User: The target is the nickel uptake substrate-specific transmembrane region from Planctomycetota.

Target sequence: MDSNFRVTQGIALTLGTGLLVGSLGCDSSPPLAPVQGVVTYNGEPLEFGYVMFQPPKGQPAQGQIAADGTFTLATEGHGPGAFLGQHRVSVYCYEGHRPGAVDPNNPNQSLGASLIPPGYSRGGMSGLSAEVTTEGLSDFAIELSSRGPGR

Starting minibinder: MFKMLGAYYDEETDTTIIYFVNPKTKQLAAIEQEGEDVKYYPPGDPKIVDNEKAKEKIYKVLKQ

This is the structural model for those sequences.
Amino acid sequence: MDSNFRVTQGIALTLGTGLLVGSLGCDSSPPLAPVQGVVTYNGEPLEFGYVMFQPPKGQPAQGQIAADGTFTLATEGHGPGAFLGQHRVSVYCYEGHRPGAVDPNNPNQSLGASLIPPGYSRGGMSGLSAEVTTEGLSDFAIELSSRGPGR
Amino acid sequence: MFKMLGAYYDEETDTTIIYFVNPKTKQLAAIEQEGEDVKYYPPGDPKIVDNEKAKEKIYKVLKQ
């Protein structure tokens, strides 16, 4: 009993491993493709915030912006990446998104003000879009300006 | 910091609601995008507190 379970933590293996997950995949969802990129603001990496890719229909993909401006998307309930097709892109960077900004003793703390032009957070006004193909996006650049969308 | 819990798109209204949570205080805030408008719902707002999808996502995040 015990010996097989060390290696078999894979016990997990048996537990469902061969199940066949594929068969249980009555999931005929559209495929996802990997999406990674970088966000800059006035030529410098945006150091925190969130990116969202909204398809014409279906669940959006989102990712947190790391301190070096990079992001990787995942789609809630579906896994890493974004659905194939055309996406409207939006970026969210509020005071409350800043690392360390949340006061753990303030239950009424708001997100605060946007630290980027708010048009970038409005999918119809951001001026940002992307097409996701089966190859995905590996170095997608999102270039924000303090002048706002629509130069 | 507030972390993005996820987003929910309602095709009928063309509205996306984005939920953010403070994992330490369990505060939940939301941003709703409807067309070109963005609305903020602070923690405690009835729209957040009574939202079953938000509750479910909070439980998933808080269990980690």
């Amino acid at each position: 009993m015990d010996s097989n379970f060390r290696v078999t933590q894979g016990i997990a293996l048996t537990l469902g491993t061969g199940l066949l997950v594929g068969s249980l995949g009555c999931d005929s969802s559209p495929p996802l493709a990997p999406v990674q990129g970088v966000v800059t603001y006035n030529g410098e990496p945006l150091e925190f915030g969130y990116v969202m890719f909204q398809p014409p229909k279906g669940q959006p993909a989102q990712g947190q912006i790391a301190a070096d401006g990079t992001f990787t998307l995942a789609t809630e309930g579906h896994g890493p990446g974004a659905f194939l097709g055309q996406h409207r892109v939006s970026v969210y960077c509020y005071e409350g998104h800043r690392p360390g900004a949340v006061d753990p003793n303030n239950p009424n703390q708001s997100l605060g003000a946007s630290l980027i032009p708010p048009g970038y957070s409005r999918g119809g006004m951001s001026g940002l879009s992307a097409e996701v193909t089966t190859e995905g996006l590996s170095d997608f650049a999102i270039e924000l300006s303090s002048r706002g969308p629509g130069r | 910091m507030f972390k993005m819990l996820g987003a929910y798109y309602d095709e009928e209204t063309d509205t996306t609601i984005i939920y953010f949570v403070n994992p330490k205080t369990k505060q939940l805030a939301a941003i709703e995008q409807e067309g070109e408008d963005v609305k903020y719902y602070p923690p405690g707002d009835p729209k957040i507190v009574d939202n079953e999808k938000a509750k479910e996502k909070i439980y998933k995040v808080l269990k980690q």

Reply: All structures and binding effects here are predictions, not measurements, and may be mistaken.

User: What does K24→Q/V38→F do to the binder?

Reply: This mutant ranks better and becomes the template for further mutations. In a binder loop, K24 has no stable partner, while Q24 meets target P104. On strand 4, F38 lies against target R122, as valine does. An aromatic ring may suit arginine's flat, charged group, but either mutation could account for the gain.

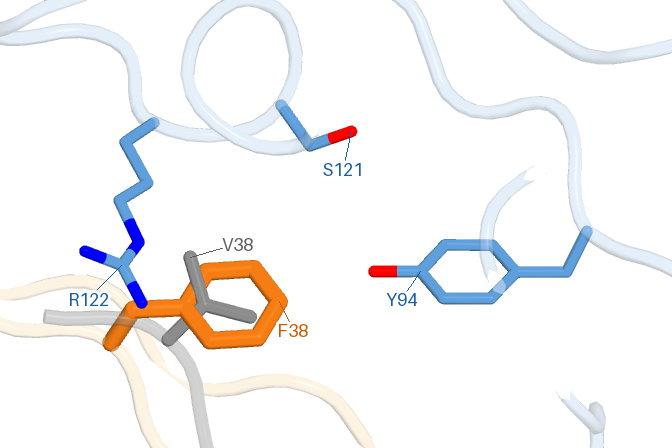
V38→F near target Y94, S121 and R122, with the old side chain gray, the new one orange and target residues blue. Each close-up shows one of several predicted models, with close polar atoms joined by dashes; only those that persist from model to model count as bonds in the text.

User: What about Q24→K/F38→I?

Reply: It ranks worse, so the template keeps Q24 and F38. Restoring lysine gives up target P104, while isoleucine still reaches target R122. The lost loop contact, the missing ring or both may be responsible.

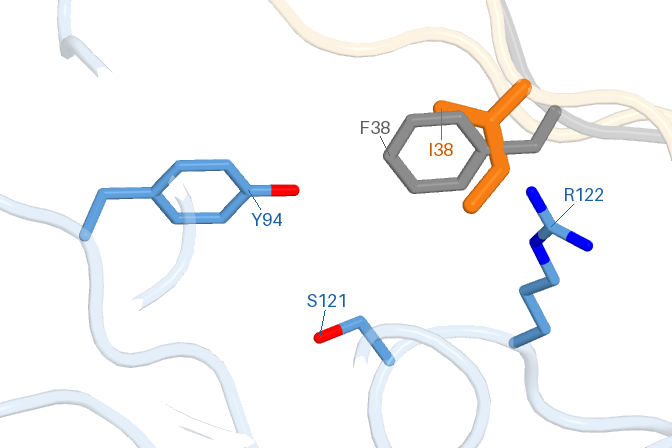
F38→I beside target Y94, S121 and R122.

User: How does F20→Q fare?

Reply: The mutant ranks worse and is dropped. On strand 2, binder F20 nestles among target Y50, Y92, H97 and L111. Glutamine hydrogen-bonds to H97 and retains L111 but loses the tyrosines, suggesting that this largely aromatic patch prefers a broad nonpolar ring to an amide.

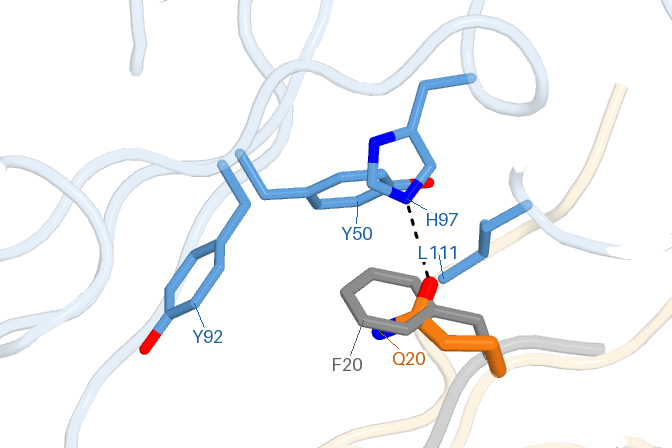
F20→Q among target Y50, Y92, H97 and L111.

User: And Y8→F/Y9→V?

Reply: That pair ranks worse, and both strand 1 tyrosines stay. Binder Y8 touches target E76, which F8, lacking the hydroxyl, no longer holds. Binder Y9 rests on target K57 and G58, whereas the shorter valine meets P60 instead. Reduced reach at either position could explain the decline.

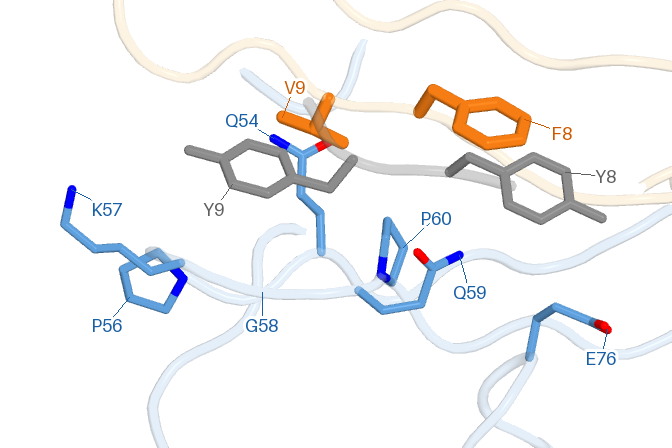
Y8→F/Y9→V with target K57, G58, P60 and E76.

User: What happens with T25→I?

Reply: It ranks better and is carried forward. This binder loop residue switches from target P104 to Q109. Isoleucine replaces a hydroxyl with extra hydrocarbon, which may fit better along that target loop, even though binder F20 loses target Y50 and binder N22 loses target V102.

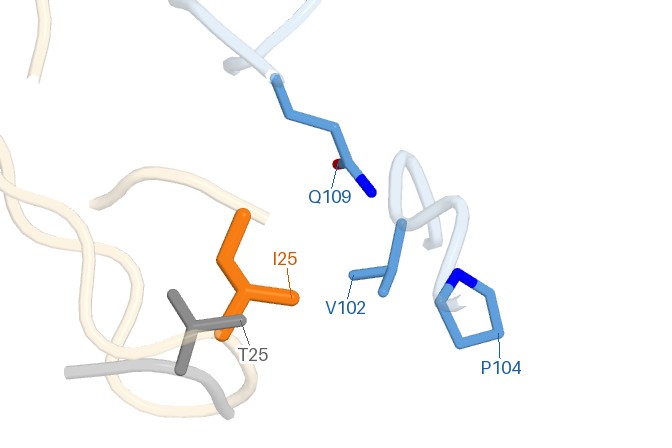
T25→I near target V102, P104 and Q109.

User: And P43→L?

Reply: Leucine ranks better, so it joins the template. In this binder loop, proline touches target S110, while leucine spans N108 and S110. Nearby, binder Y40 gains contact with target Y94 and a hydrogen bond to the target G112 backbone. A longer side chain and freer backbone may help the region settle.

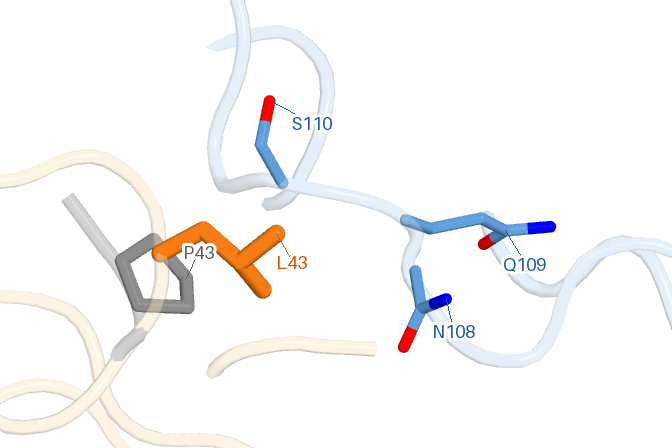
P43→L alongside target N108, Q109 and S110.

User: What does E36→D do?

Reply: The ranking is about the same, and E36 stays. This binder loop glutamate has no lasting contact in the current template, and aspartate only grazes target R88 and G124. Shortening it while keeping the charge seems to matter little.

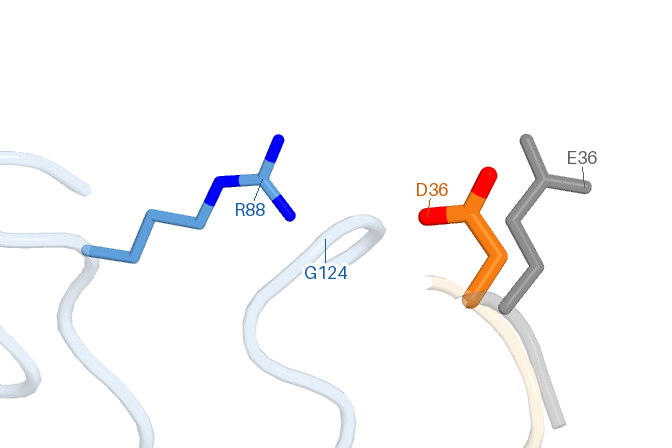
E36→D near target R88 and G124.

User: How about A7→R?

Reply: It ranks far worse and is discarded. Binder A7, on strand 1, hydrogen-bonds through its backbone to target Q59. The mutant cannot be placed reliably on the target, so its contacts are unknown. Arginine may be too bulky where the backbone approaches so closely.

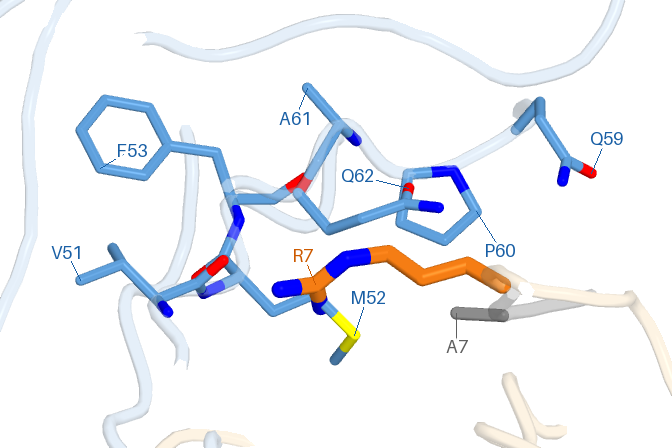
A7→R, overlaid on the template's pose, near target M52, Q59, P60 and Q62.

User: What about G6→L/P42→W?

Reply: This mutant ranks worse, leaving the template unchanged. On strand 1, position 6 trades a faint contact with target Q62 for one with E76. Binder loop residue P42 shares a backbone hydrogen bond with target L111, which tryptophan loses as it leans on S110. Binder Y40 also loses target Y94 and G112, and binder L43 loses S110. The large ring may disturb this loop, though L6 could contribute.

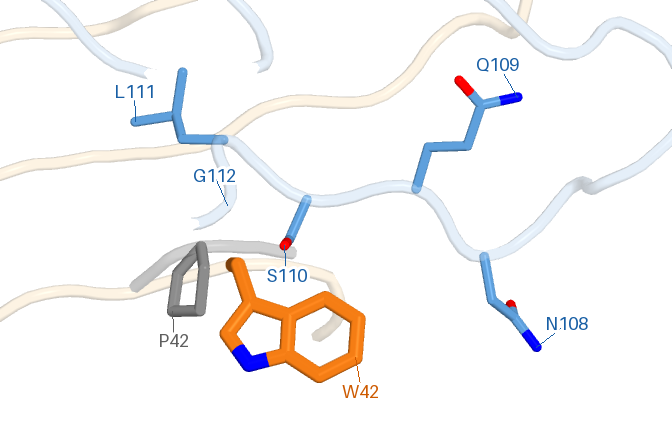
P42→W beside target N108 through G112.

User: And I48→F/D50→K?

Reply: Together they rank better, and both are kept. Neither binder loop position has a persistent target contact before or after, so the contacts do not explain the gain. An effect on the binder's own fold or charge is possible.

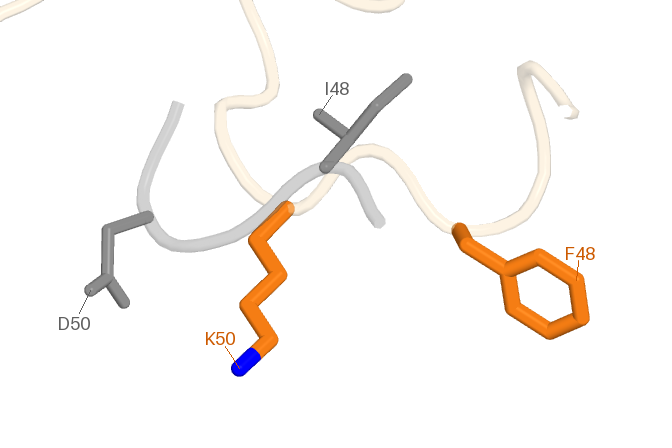
I48→F/D50→K, with the old binder overlaid on the new pose and no target residue close enough to draw.

User: How does M4→Y compare?

Reply: It ranks about level with the template, which keeps M4. Both residues sit on strand 1 against target Y50 and Q62 and hydrogen-bond to Y50 through their backbone. The ring apparently adds little to what methionine supplies.

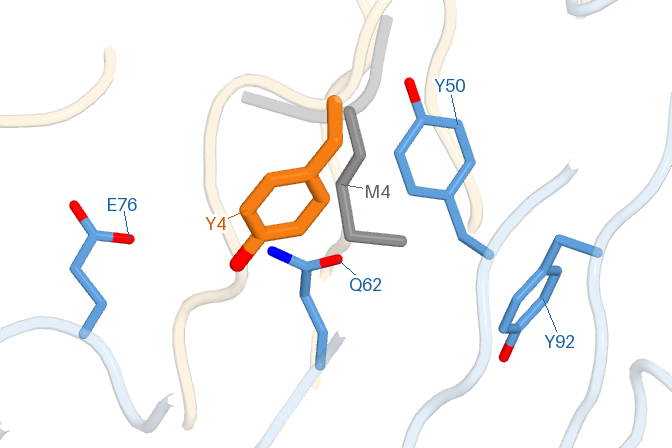
M4→Y with target Y50, Q62, E76 and Y92.

User: What about I17→T/E36→D?

Reply: The ranking hardly moves, and neither mutation is adopted. Binder position 17, on strand 2, has no steady target partner either way. In this template, the E36 backbone hydrogen-bonds to target R122, whereas D36 forms a salt bridge with target R88. The new charge pair may merely offset what is lost.

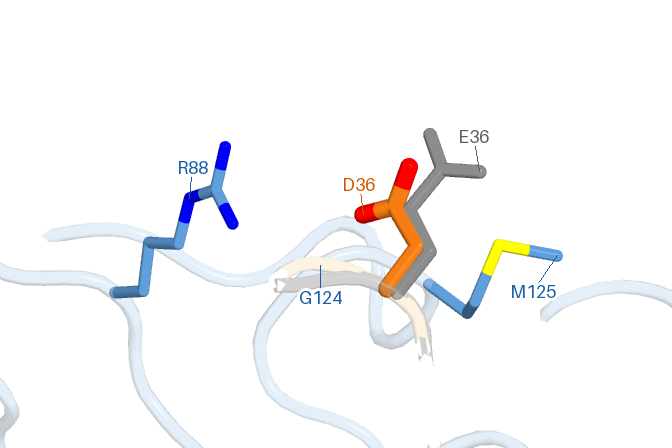
E36→D near target R88, G124 and M125.

User: And K3→E/I18→L?

Reply: This pair ranks about the same, so the template stands. Binder position 3, on strand 1, only brushes target Y50 with either charge. On strand 2, leucine covers target M52 and Y92 just as isoleucine does, suggesting that either branched hydrocarbon suits this nonpolar surface.

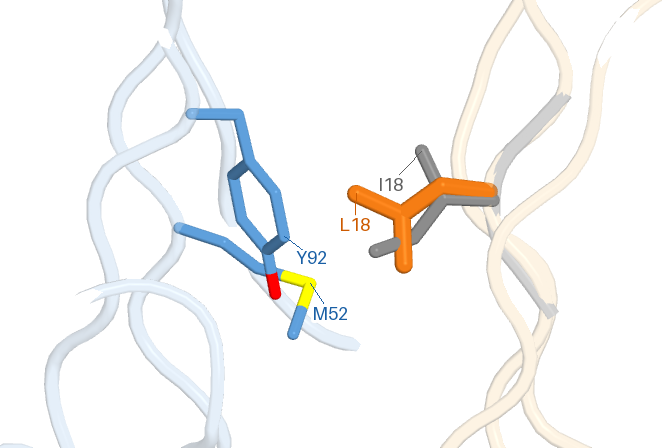
I18→L against target M52 and Y92.

User: What comes of T16→G/K57→R?

Reply: The mutant ranks far worse and is set aside. Binder T16, on strand 2, touches target M52 and hydrogen-bonds to Q54, while glycine does neither. Binder Y9 also loses target K57, G58 and Q59. In the binder's helix, K57→R preserves the salt bridge to target E76. That makes glycine, which also tends to destabilize strands, the likelier cause, although it is not tested alone.

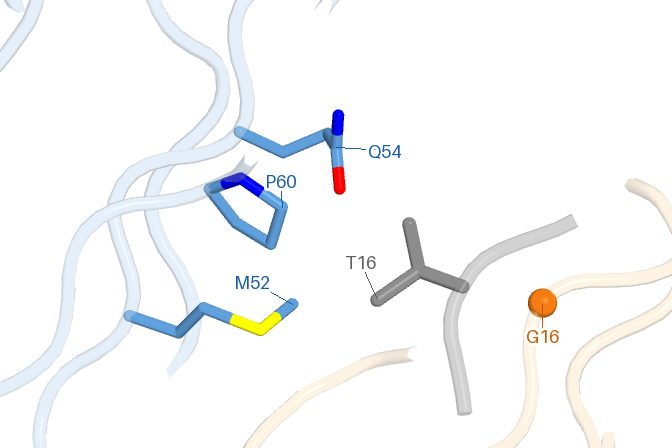
T16→G near target M52, Q54 and P60.

User: How about A7→L/Y40→H?

Reply: It ranks far worse, so neither is kept. Leucine reaches target M52 but loses alanine's backbone hydrogen bond to Q59, and binder Y9 comes away from target K57 through Q59. On strand 4, histidine gives up tyrosine's contacts with target Y94 and L111 and its hydrogen bond to the G112 backbone. Both sites suffer, so the blame cannot be assigned to one.

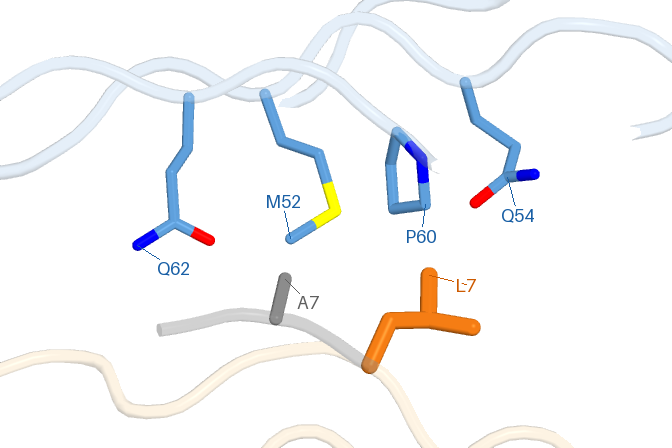
A7→L with target M52, Q54, P60 and Q62.

User: And A7→H by itself?

Reply: Histidine ranks far worse, and A7 remains. The new residue hydrogen-bonds to target Q59 and lies against Q59 and P60, yet binder Y9 again loses target K57 through Q59. Alongside the arginine and leucine mutants, this suggests that bulk at position 7 keeps strand 1 from seating closely.

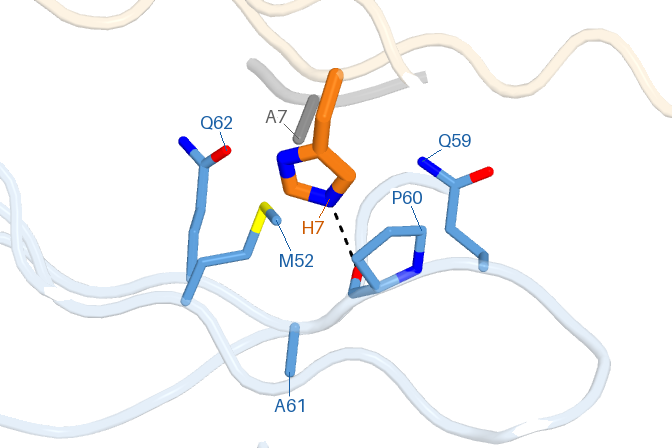
A7→H beside target M52 and Q59 through Q62.

User: What does Q33→N do?

Reply: The shorter amide ranks worse and is not retained. From strand 3, binder Q33 hydrogen-bonds to target Y92 and the backbone of S121 and G123. Asparagine keeps only Y92, probably because it is too short to bridge these sites.

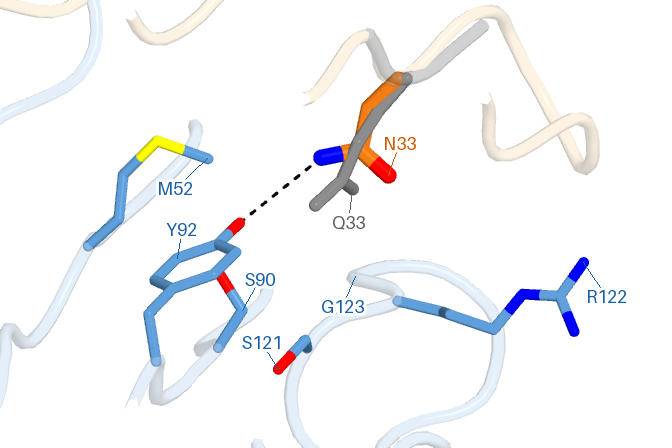
Q33→N near target Y92, S121 and G123.

User: How does F2→V fare?

Reply: It ranks far worse, so F2 stays. In the binder's opening loop, F2 contacts target G96, S110 and L111 and shares a backbone hydrogen bond with G96. The mutant has no dependable predicted placement. Valine may be too small to span those target residues and anchor this end.

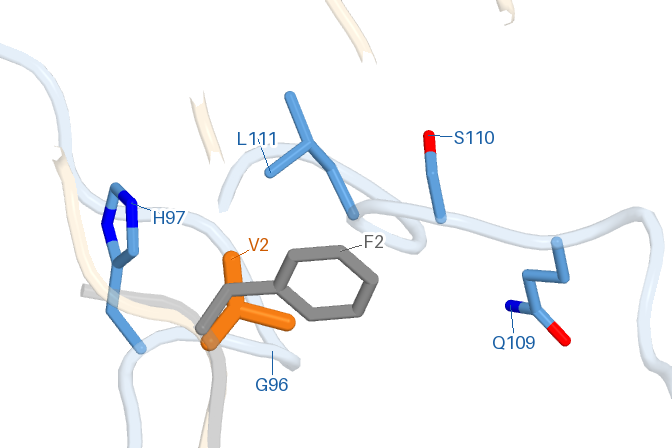
F2→V with target G96, H97, S110 and L111.

User: And M4→P?

Reply: Proline ranks far worse and is rejected. It still touches target Y50 but loses the backbone hydrogen bond to it and the contact with Q62. Farther away, binder F20, Y40 and P42 lose target Y92, Y94 and L111, respectively. Since tyrosine is tolerated here, the likely problem is proline's constrained backbone and missing amide hydrogen, both ill suited to a strand.

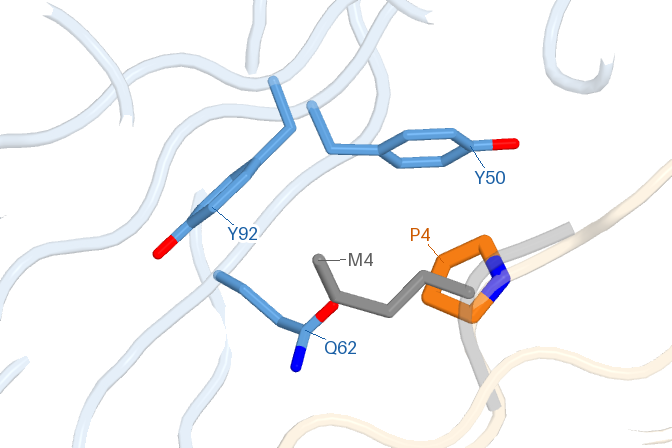
M4→P near target Y50, Q62 and Y92.

User: Which design ranks best overall?

Reply: The template carrying K24→Q/T25→I/V38→F/P43→L/I48→F/D50→K does. It ranks far better than the starting design, and its interface is predicted with confidence.

Its sequence: MFKMLGAYYDEETDTTIIYFVNPQIKQLAAIEQEGEDFKYYPLGDPKFVKNEKAKEKIYKVLKQ

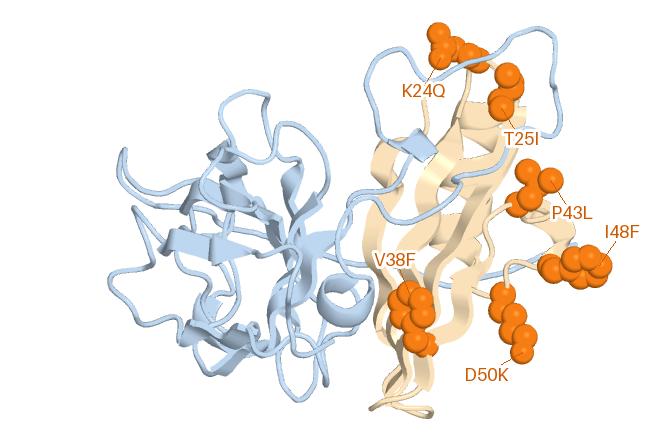
The final complex, with the target pale blue, the binder pale orange and side chains that differ from the start as orange spheres.

User: What does this target want from a binder?

Reply: The predictions favor a nonpolar sheet face over target Y50, M52, Y92, Y94 and L111. On the binder, that means aromatic F2 and F20, probably Y40, methionine or tyrosine at 4, and isoleucine or leucine at 18. Polar groups need the reach to meet their partners, as with Q33 and probably T16. Position 7 is best kept small, apparently so that Y9 can rest on the target's K57 to Q59 loop.

At the edge, the predictions favor hydrophobic binder residues I25 and L43 against target N108 to S110. Binder Q24/F38 and F48/K50 are supported only as pairs, and the latter has no steady target contact. The binder changes to avoid are bulk at 7, proline at 4, loss of the ring at 2 or 20, and a shorter amide at 33. Glycine at 16, histidine at 40 and tryptophan at 42 also look unfavorable, though each appears only alongside another mutation.